Side-chain swaps in a minibinder for ribonuclease P protein

The target is the ribonuclease P protein component from Gammaproteobacteria.

Target sequence: MAGATAEAQGFPRTARLTQSRDFRAVFADARRHGDRHFTILVGHGCGETARLGLAVSKRAAPRSVDRSRLKRLIRERFRHHLTRLPVVDVVVMVRPIARQCDNPTLIRSLDKLWQRISGPCESS

Starting binder sequence: QNDIYYIIIIIVEVIFNEAGLSEEAEEIVRMIKEGAKSSDNSLESVRRVLEEAFKEVGLEGSEEYEEVLDWLEELFKMLEEEEEQEQ

Every structure and binding outcome here is computed rather than measured.

Does a candidate with the binder swaps Asp70 to Ser and Leu75 to Met outperform the starting design?

Result: No, it is predicted to underperform. In helix 4, Asp70 hydrogen-bonded to the backbone of target Lys58, and Leu75 lay against target Phe27. The candidate cannot be placed reliably, so the cause is uncertain.

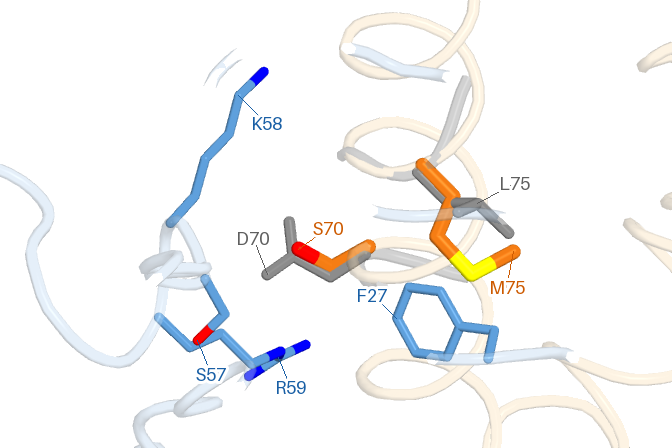
Asp70 to Ser and Leu75 to Met, overlaid on the earlier pose near target Phe27 and Lys58, with old side chains gray, new ones orange and target residues blue. The close-ups each come from a single predicted structure, whose polar contacts are dashed; some don't hold up in repeat predictions, and the text doesn't count them.

Do Tyr6 to Asn and Leu75 to Met compromise binding?

Result: No, they strengthen predicted binding, and both carry forward. Met75 keeps leucine's hydrophobic contact with target Phe27. In helix 1, Asn6 gives up tyrosine's contacts with target Phe27 and Ala28, while binder Glu82 loses a backbone hydrogen bond with target Ser20. These changes do not explain the gain.

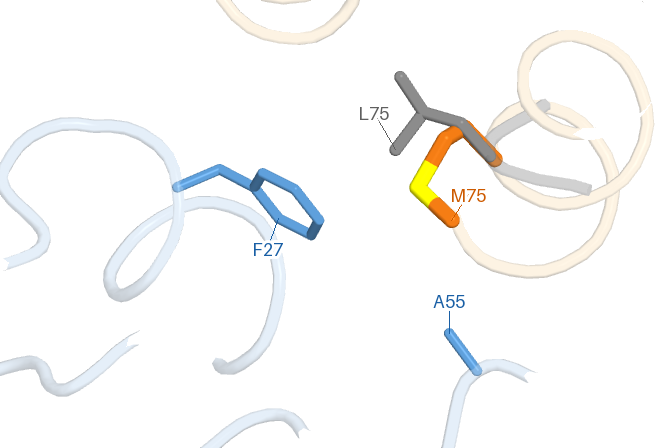
Leu75 to Met near target Phe27 and Ala55.

Would Asp70 to Asn with Glu86 to Thr hurt binding?

Result: Yes, predicted binding suffers greatly. In the best design so far, Asp70 only brushes target Ser57, Lys58 and Arg59, and Glu86 in the tail has no lasting partner. No dependable pose emerges, though losing negative charge may matter against so basic a surface.

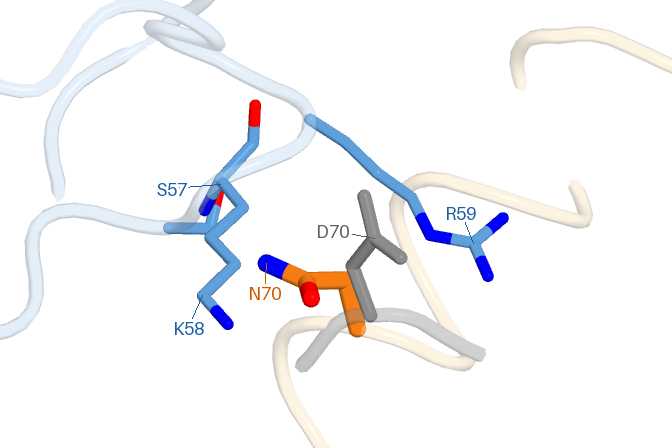
Asp70 to Asn near target Ser57, Lys58 and Arg59.

Is Glu18 to His with Leu79 to Trp expected to enhance affinity, reduce it or leave it unchanged?

Result: It reduces predicted affinity. Glu18 grazed target Asp35, Arg36 and Arg95, while Leu79 rested against target Ser20 and Arg24. Tryptophan may be too bulky there, but the placement is uncertain and neither swap is isolated.

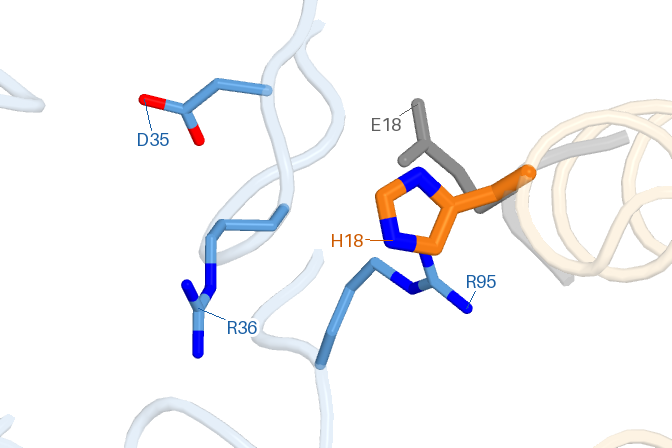
Glu18 to His near target Asp35, Arg36 and Arg95.

A colleague thinks Glu63 to Asp, Met78 to Leu and Glu80 to Arg together weaken binding. Do the predictions agree?

Result: No, modelled binding is stronger, and all three carry forward. Positions 63 and 80 have no stable partner before or after. Leu78 keeps methionine's contact with target Phe23 but not Ala55. Binder Asp70 gains a hydrogen bond to target Ser57, which may help, while binder Trp71 loses touch with target Val56.

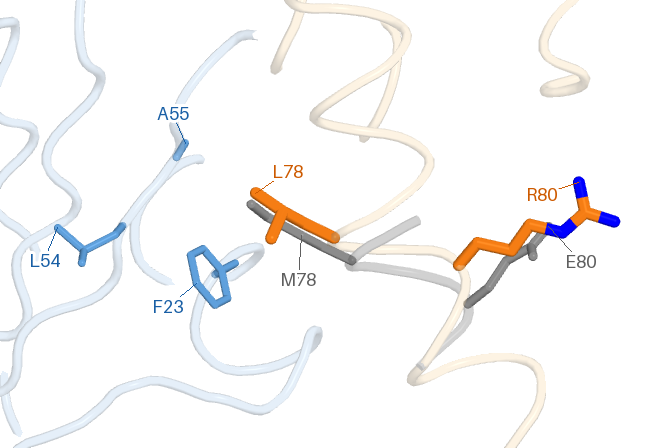
Met78 to Leu and Glu80 to Arg, with target Phe23, Leu54 and Ala55.

Does a candidate with Trp71 to Asn and Leu79 to Val outperform the best design so far?

Result: No, it underperforms in prediction. Trp71 spanned target Ala55, Ser57, Met93 and Val94, whereas the small, polar asparagine reaches only Met93. Val79 trades target Ser20 for Phe23 and Phe27 while keeping Arg24. Losing the broad ring plausibly outweighs the contacts gained.

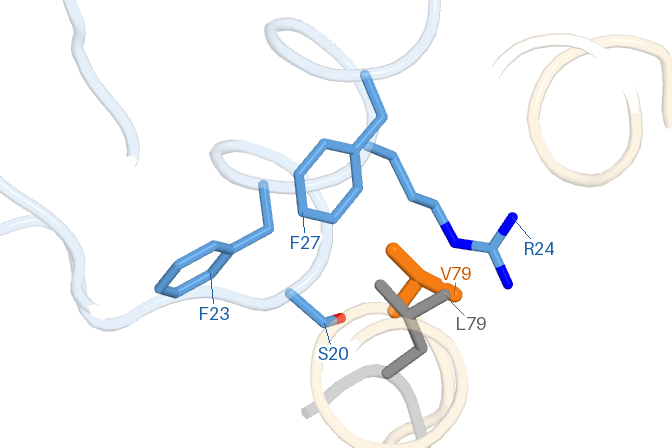
Leu79 to Val near target Ser20, Phe23, Arg24 and Phe27.

Do Ile10 to Phe and Leu79 to Trp compromise binding?

Result: Yes, severely in the model. Ile10 lay against target Phe27, and Leu79 against target Ser20 and Arg24. Larger rings could crowd this patch, although no trustworthy pose is available to show it.

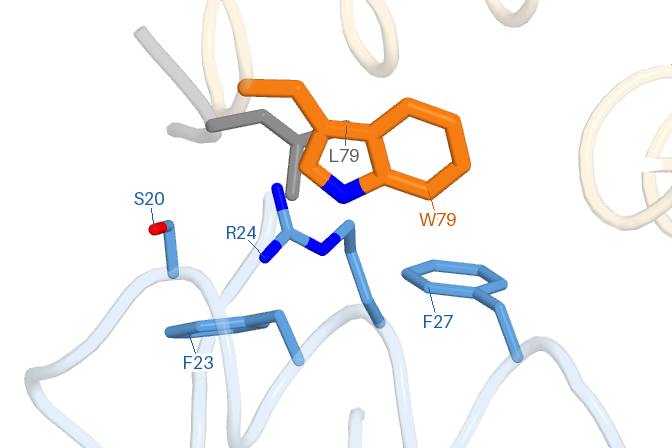
Leu79 to Trp near target Ser20, Phe23, Arg24 and Phe27.

Would Ile15 to Arg, Glu74 to Arg and Glu82 to Ile hurt binding?

Result: Yes, predicted binding falls steeply. Glu74 and Glu82 formed salt bridges with target Arg67 and Arg21 respectively, and Ile15 skimmed target Arg95. The new arrangement is unresolved, but removing acids and adding arginines near target arginines probably turns attraction into repulsion.

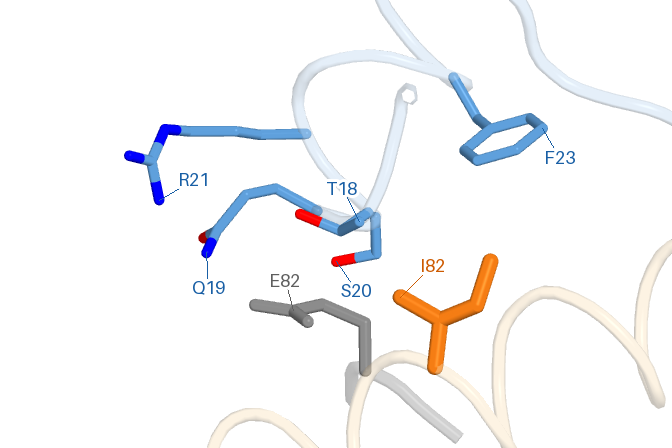
Glu82 to Ile near target Ser20 and Arg21.

How should Ile7 to Val with Glu66 to Ala be categorised for affinity?

Result: It is predicted to be neutral and is not kept. Val7 still meets target Phe27, and Ala66, like the glutamate, only grazes target Arg59. Gains and losses elsewhere may cancel: binder Asn6 gains a hydrogen bond to the target backbone, while binder Asp70 loses its bond to target Ser57.

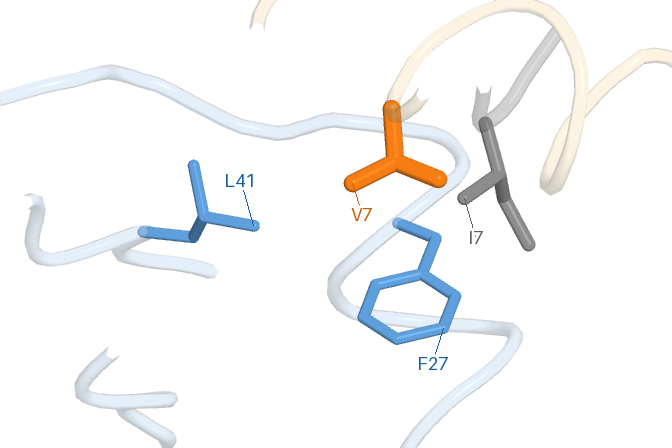
Ile7 to Val near target Phe27 and Leu41.

Is a colleague justified in expecting poorer binding from Leu78 to Ser with Glu82 to Asn?

Result: Yes, computed binding is far poorer. Ser78 loses leucine's contact with target Phe23, and Asn82 stays beside target Ser20 without the salt bridge to Arg21. Binder Asp70 also loses its hydrogen bond to the backbone of target Lys58. Both hydrophobic cover and charge pairing may contribute.

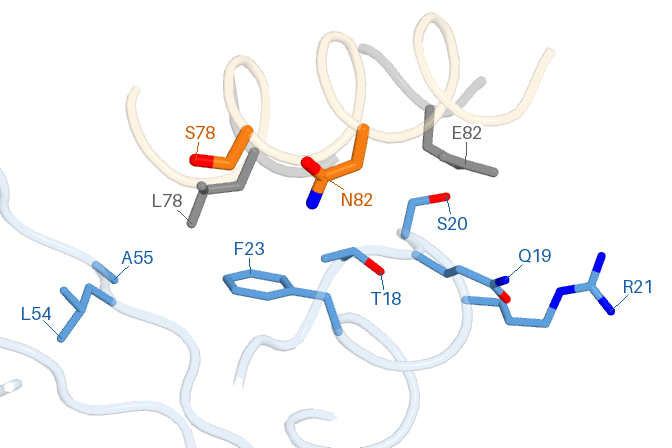
Leu78 to Ser and Glu82 to Asn near target Ser20, Arg21 and Phe23.

Does Trp71 to Asn with Leu78 to Met outperform the best design so far?

Result: No, it is expected to bind less well. Met78 reaches beyond target Phe23 to Leu54 and Ala55, but Asn71 only skims target Ser57 and Met93. The extra reach apparently cannot replace tryptophan's broad footprint.

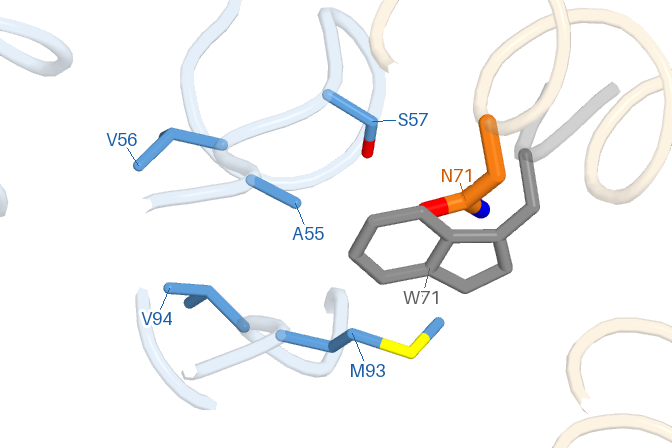
Trp71 to Asn near target Ala55, Ser57, Met93 and Val94.

Do Asp70 to Glu and Met75 to Leu compromise binding?

Result: Yes, predicted binding weakens. Leu75 still meets target Phe27. Glu70 forms a salt bridge with target Arg59 but loses aspartate's hydrogen bonds to Ser57 and the backbone of Lys58 and Arg59. The charge is unchanged, so the shorter acid may simply fit this loop better.

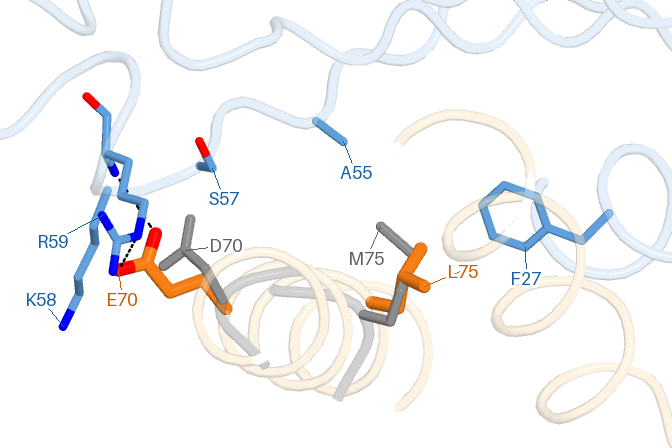
Asp70 to Glu and Met75 to Leu near target Phe27, Ser57, Lys58 and Arg59.

Would Ile11 to Thr, Asp70 to Glu and Leu79 to Trp hurt binding?

Result: Yes, the predicted loss is large. The swaps alter Ile11's hydrophobic contact with target Met93, Asp70's hold on the target's Ser57 loop and Leu79's seat against target Arg24. Without a reliable pose, their effects cannot be separated.

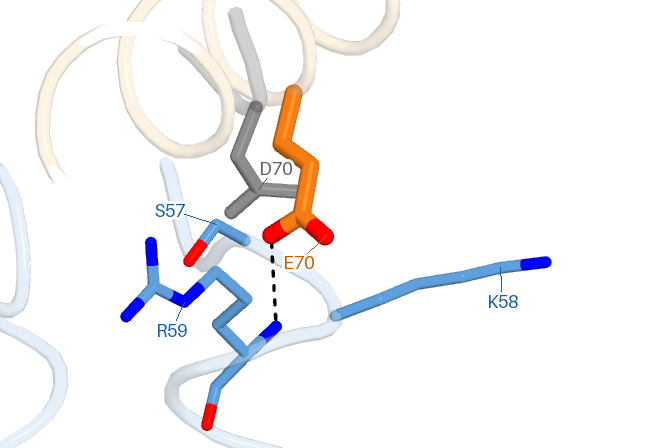
Asp70 to Glu near target Ser57, Lys58 and Arg59.

Is Glu67 to Asp with Leu79 to Asn enhancing, reducing or neutral for affinity?

Result: It sharply reduces predicted affinity. Glu67 formed a salt bridge with target Arg95 and lay against Pro96. Aspartate may fall short of them, and asparagine lacks the hydrophobic surface that Leu79 offered target Arg24. The pose is too uncertain to confirm either idea.

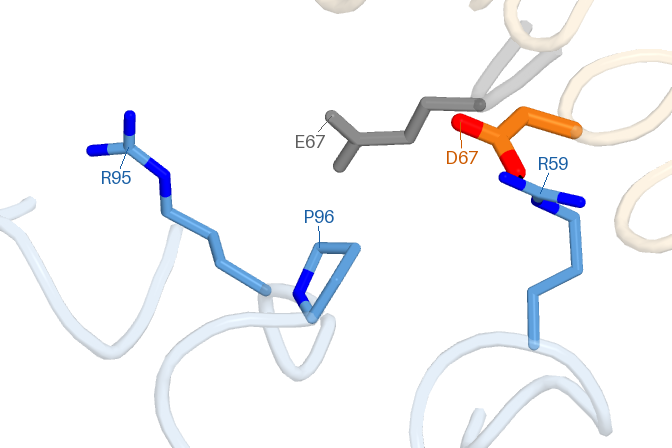
Glu67 to Asp near target Arg59, Arg95 and Pro96.

A colleague suspects that Glu18 to Asp with Glu86 to Met weakens binding. Does it?

Result: No, predicted binding is comparable, and the swaps are not kept. Asp18 retains the salt bridge with target Arg95 but loses contact with Arg36, including a backbone hydrogen bond. Met86 drops a faint contact with target Arg21. Those lost contacts seem dispensable.

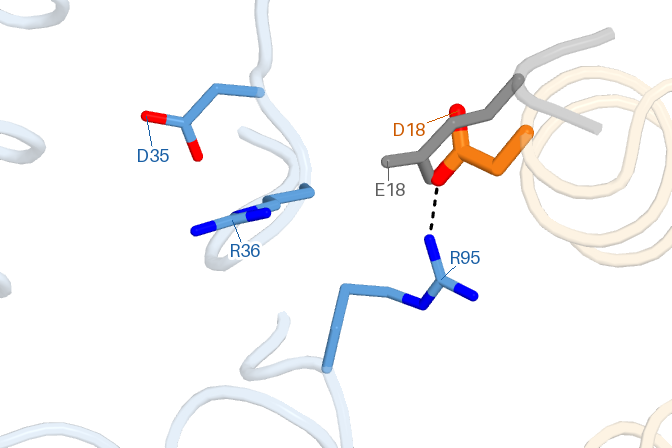
Glu18 to Asp near target Asp35, Arg36 and Arg95.

Does Asp3 to Pro with Val14 to Ile outperform the best design so far?

Result: Yes, by a large predicted margin, and both carry forward. Pro3, at the start of helix 1 where proline is readily tolerated, exchanges a salt bridge with target Arg24 for close contact with Arg24 and Phe27. The larger Ile14 keeps target Thr39 and adds Arg32. Binder Asn6 and Glu74 gain hydrogen bonds to the backbone of target Ala28 and Val56 respectively, and binder Met75 reaches target Met93. A snugger overall fit is plausible, though neither swap alone can be credited.

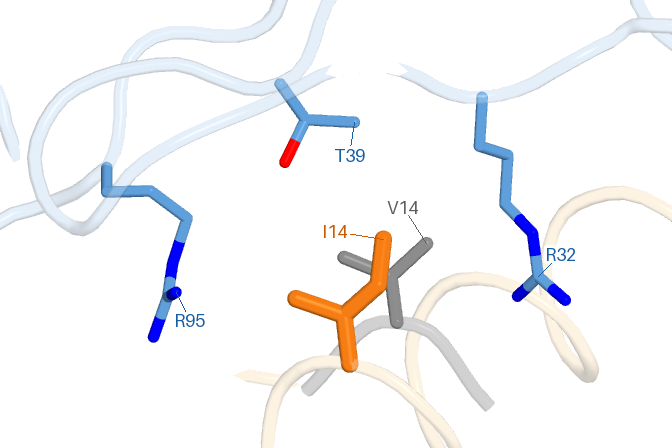
Val14 to Ile near target Arg32, Thr39 and Arg95.

Do Leu79 to Val and Glu84 to Ala compromise binding?

Result: Yes, modelled binding declines. Val79 keeps target Arg24 and Phe27 but loses Phe23, suggesting that leucine fills this site better. Position 84 has no persistent partner either way, although its lost charge could contribute.

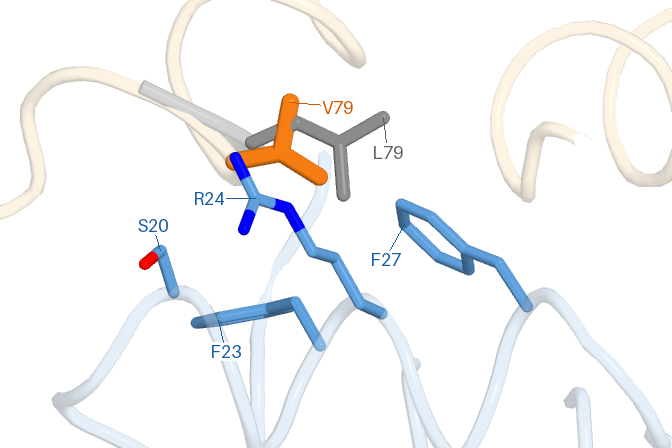
Leu79 to Val near target Ser20, Phe23, Arg24 and Phe27.

Would Asp70 to Ser with Glu84 to Ala hurt binding?

Result: Yes, predicted binding suffers. Ser70 still touches target Arg59 but makes none of aspartate's hydrogen bonds to that loop. This is the likelier cause, since position 84 again makes no lasting contact.

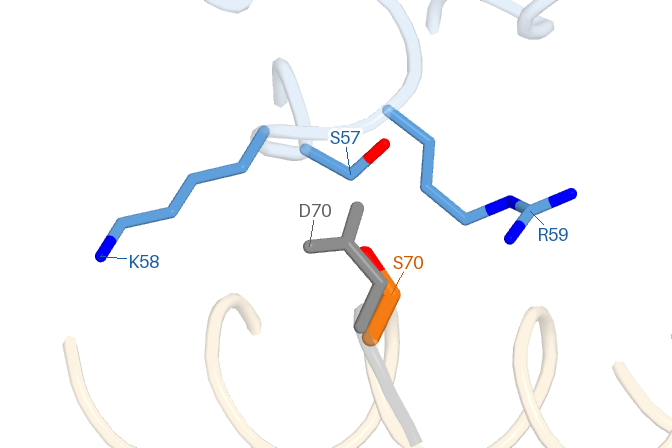
Asp70 to Ser near target Ser57, Lys58 and Arg59.

How should Asp70 to Ser, Trp71 to Asn and Glu86 to Asn together be categorised for affinity?

Result: They are predicted to reduce it greatly. Ser70 loses the loop hydrogen bonds, Asn71 only brushes target Ser57 and Met93, and Asn86 drops a slight contact with target Lys71. Binder Asp63 gains a salt bridge with target Arg59, but binder Glu18 loses one with target Arg95. Weakening neighbouring anchors at 70 and 71 probably compounds the damage.

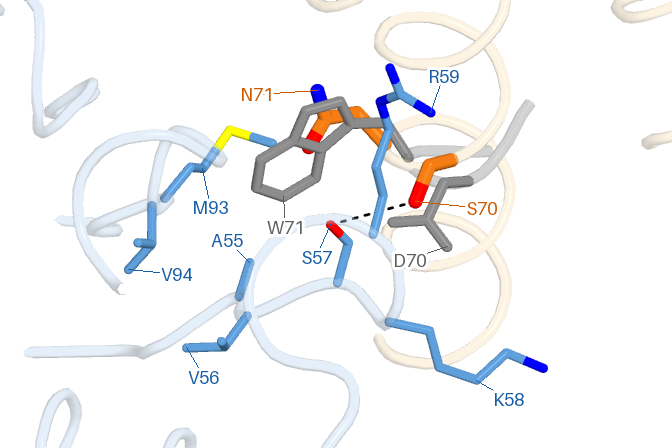
Asp70 to Ser and Trp71 to Asn near target Ala55, Ser57, Lys58, Arg59 and Met93.

The best design overall carries Asp3 to Pro, Tyr6 to Asn, Val14 to Ile, Glu63 to Asp, Leu75 to Met, Met78 to Leu and Glu80 to Arg. It has a confidently modelled interface and is predicted to bind far better than the starting design.

Final binder sequence: QNPIYNIIIIIVEIIFNEAGLSEEAEEIVRMIKEGAKSSDNSLESVRRVLEEAFKEVGLEGSDEYEEVLDWLEEMFKLLREEEEQEQ

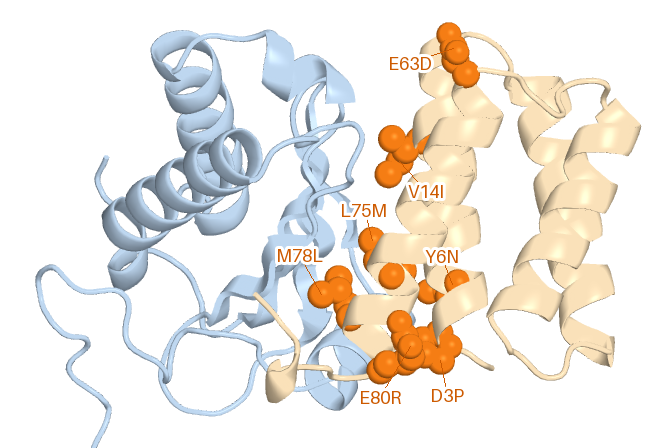
The final complex, with the target pale blue, the binder pale orange and side chains that differ from the start as orange spheres.

The predictions favor a hydrophobic face on binder helices 1 and 4. Trp71 provides a broad ring over target Ala55, Ser57, Met93 and Val94. Pro3, Ile7, Met75, Leu78 and Leu79 supply moderately sized nonpolar side chains around target Phe23, Arg24 and Phe27. Ile11 covers target Met93, while Ile10 and Ile14 meet target Arg32.

Around that face, the predictions favor acids of suitable length. The short Asp70 hydrogen-bonds to the target loop from Ser57 to Arg59. Binder Glu13 pairs with target Arg32, Glu74 with target Arg67, and Glu18 and Glu67 with target Arg95. Valine appears acceptable at position 7, as does aspartate at 18.

Because every swap came with others, the cautions for single positions are inferences. The predictions argue against replacing Asp70, putting small polar residues at 71 or 78, exchanging Leu79 for something bulkier, smaller or polar, and placing positive charges opposite the target's arginines.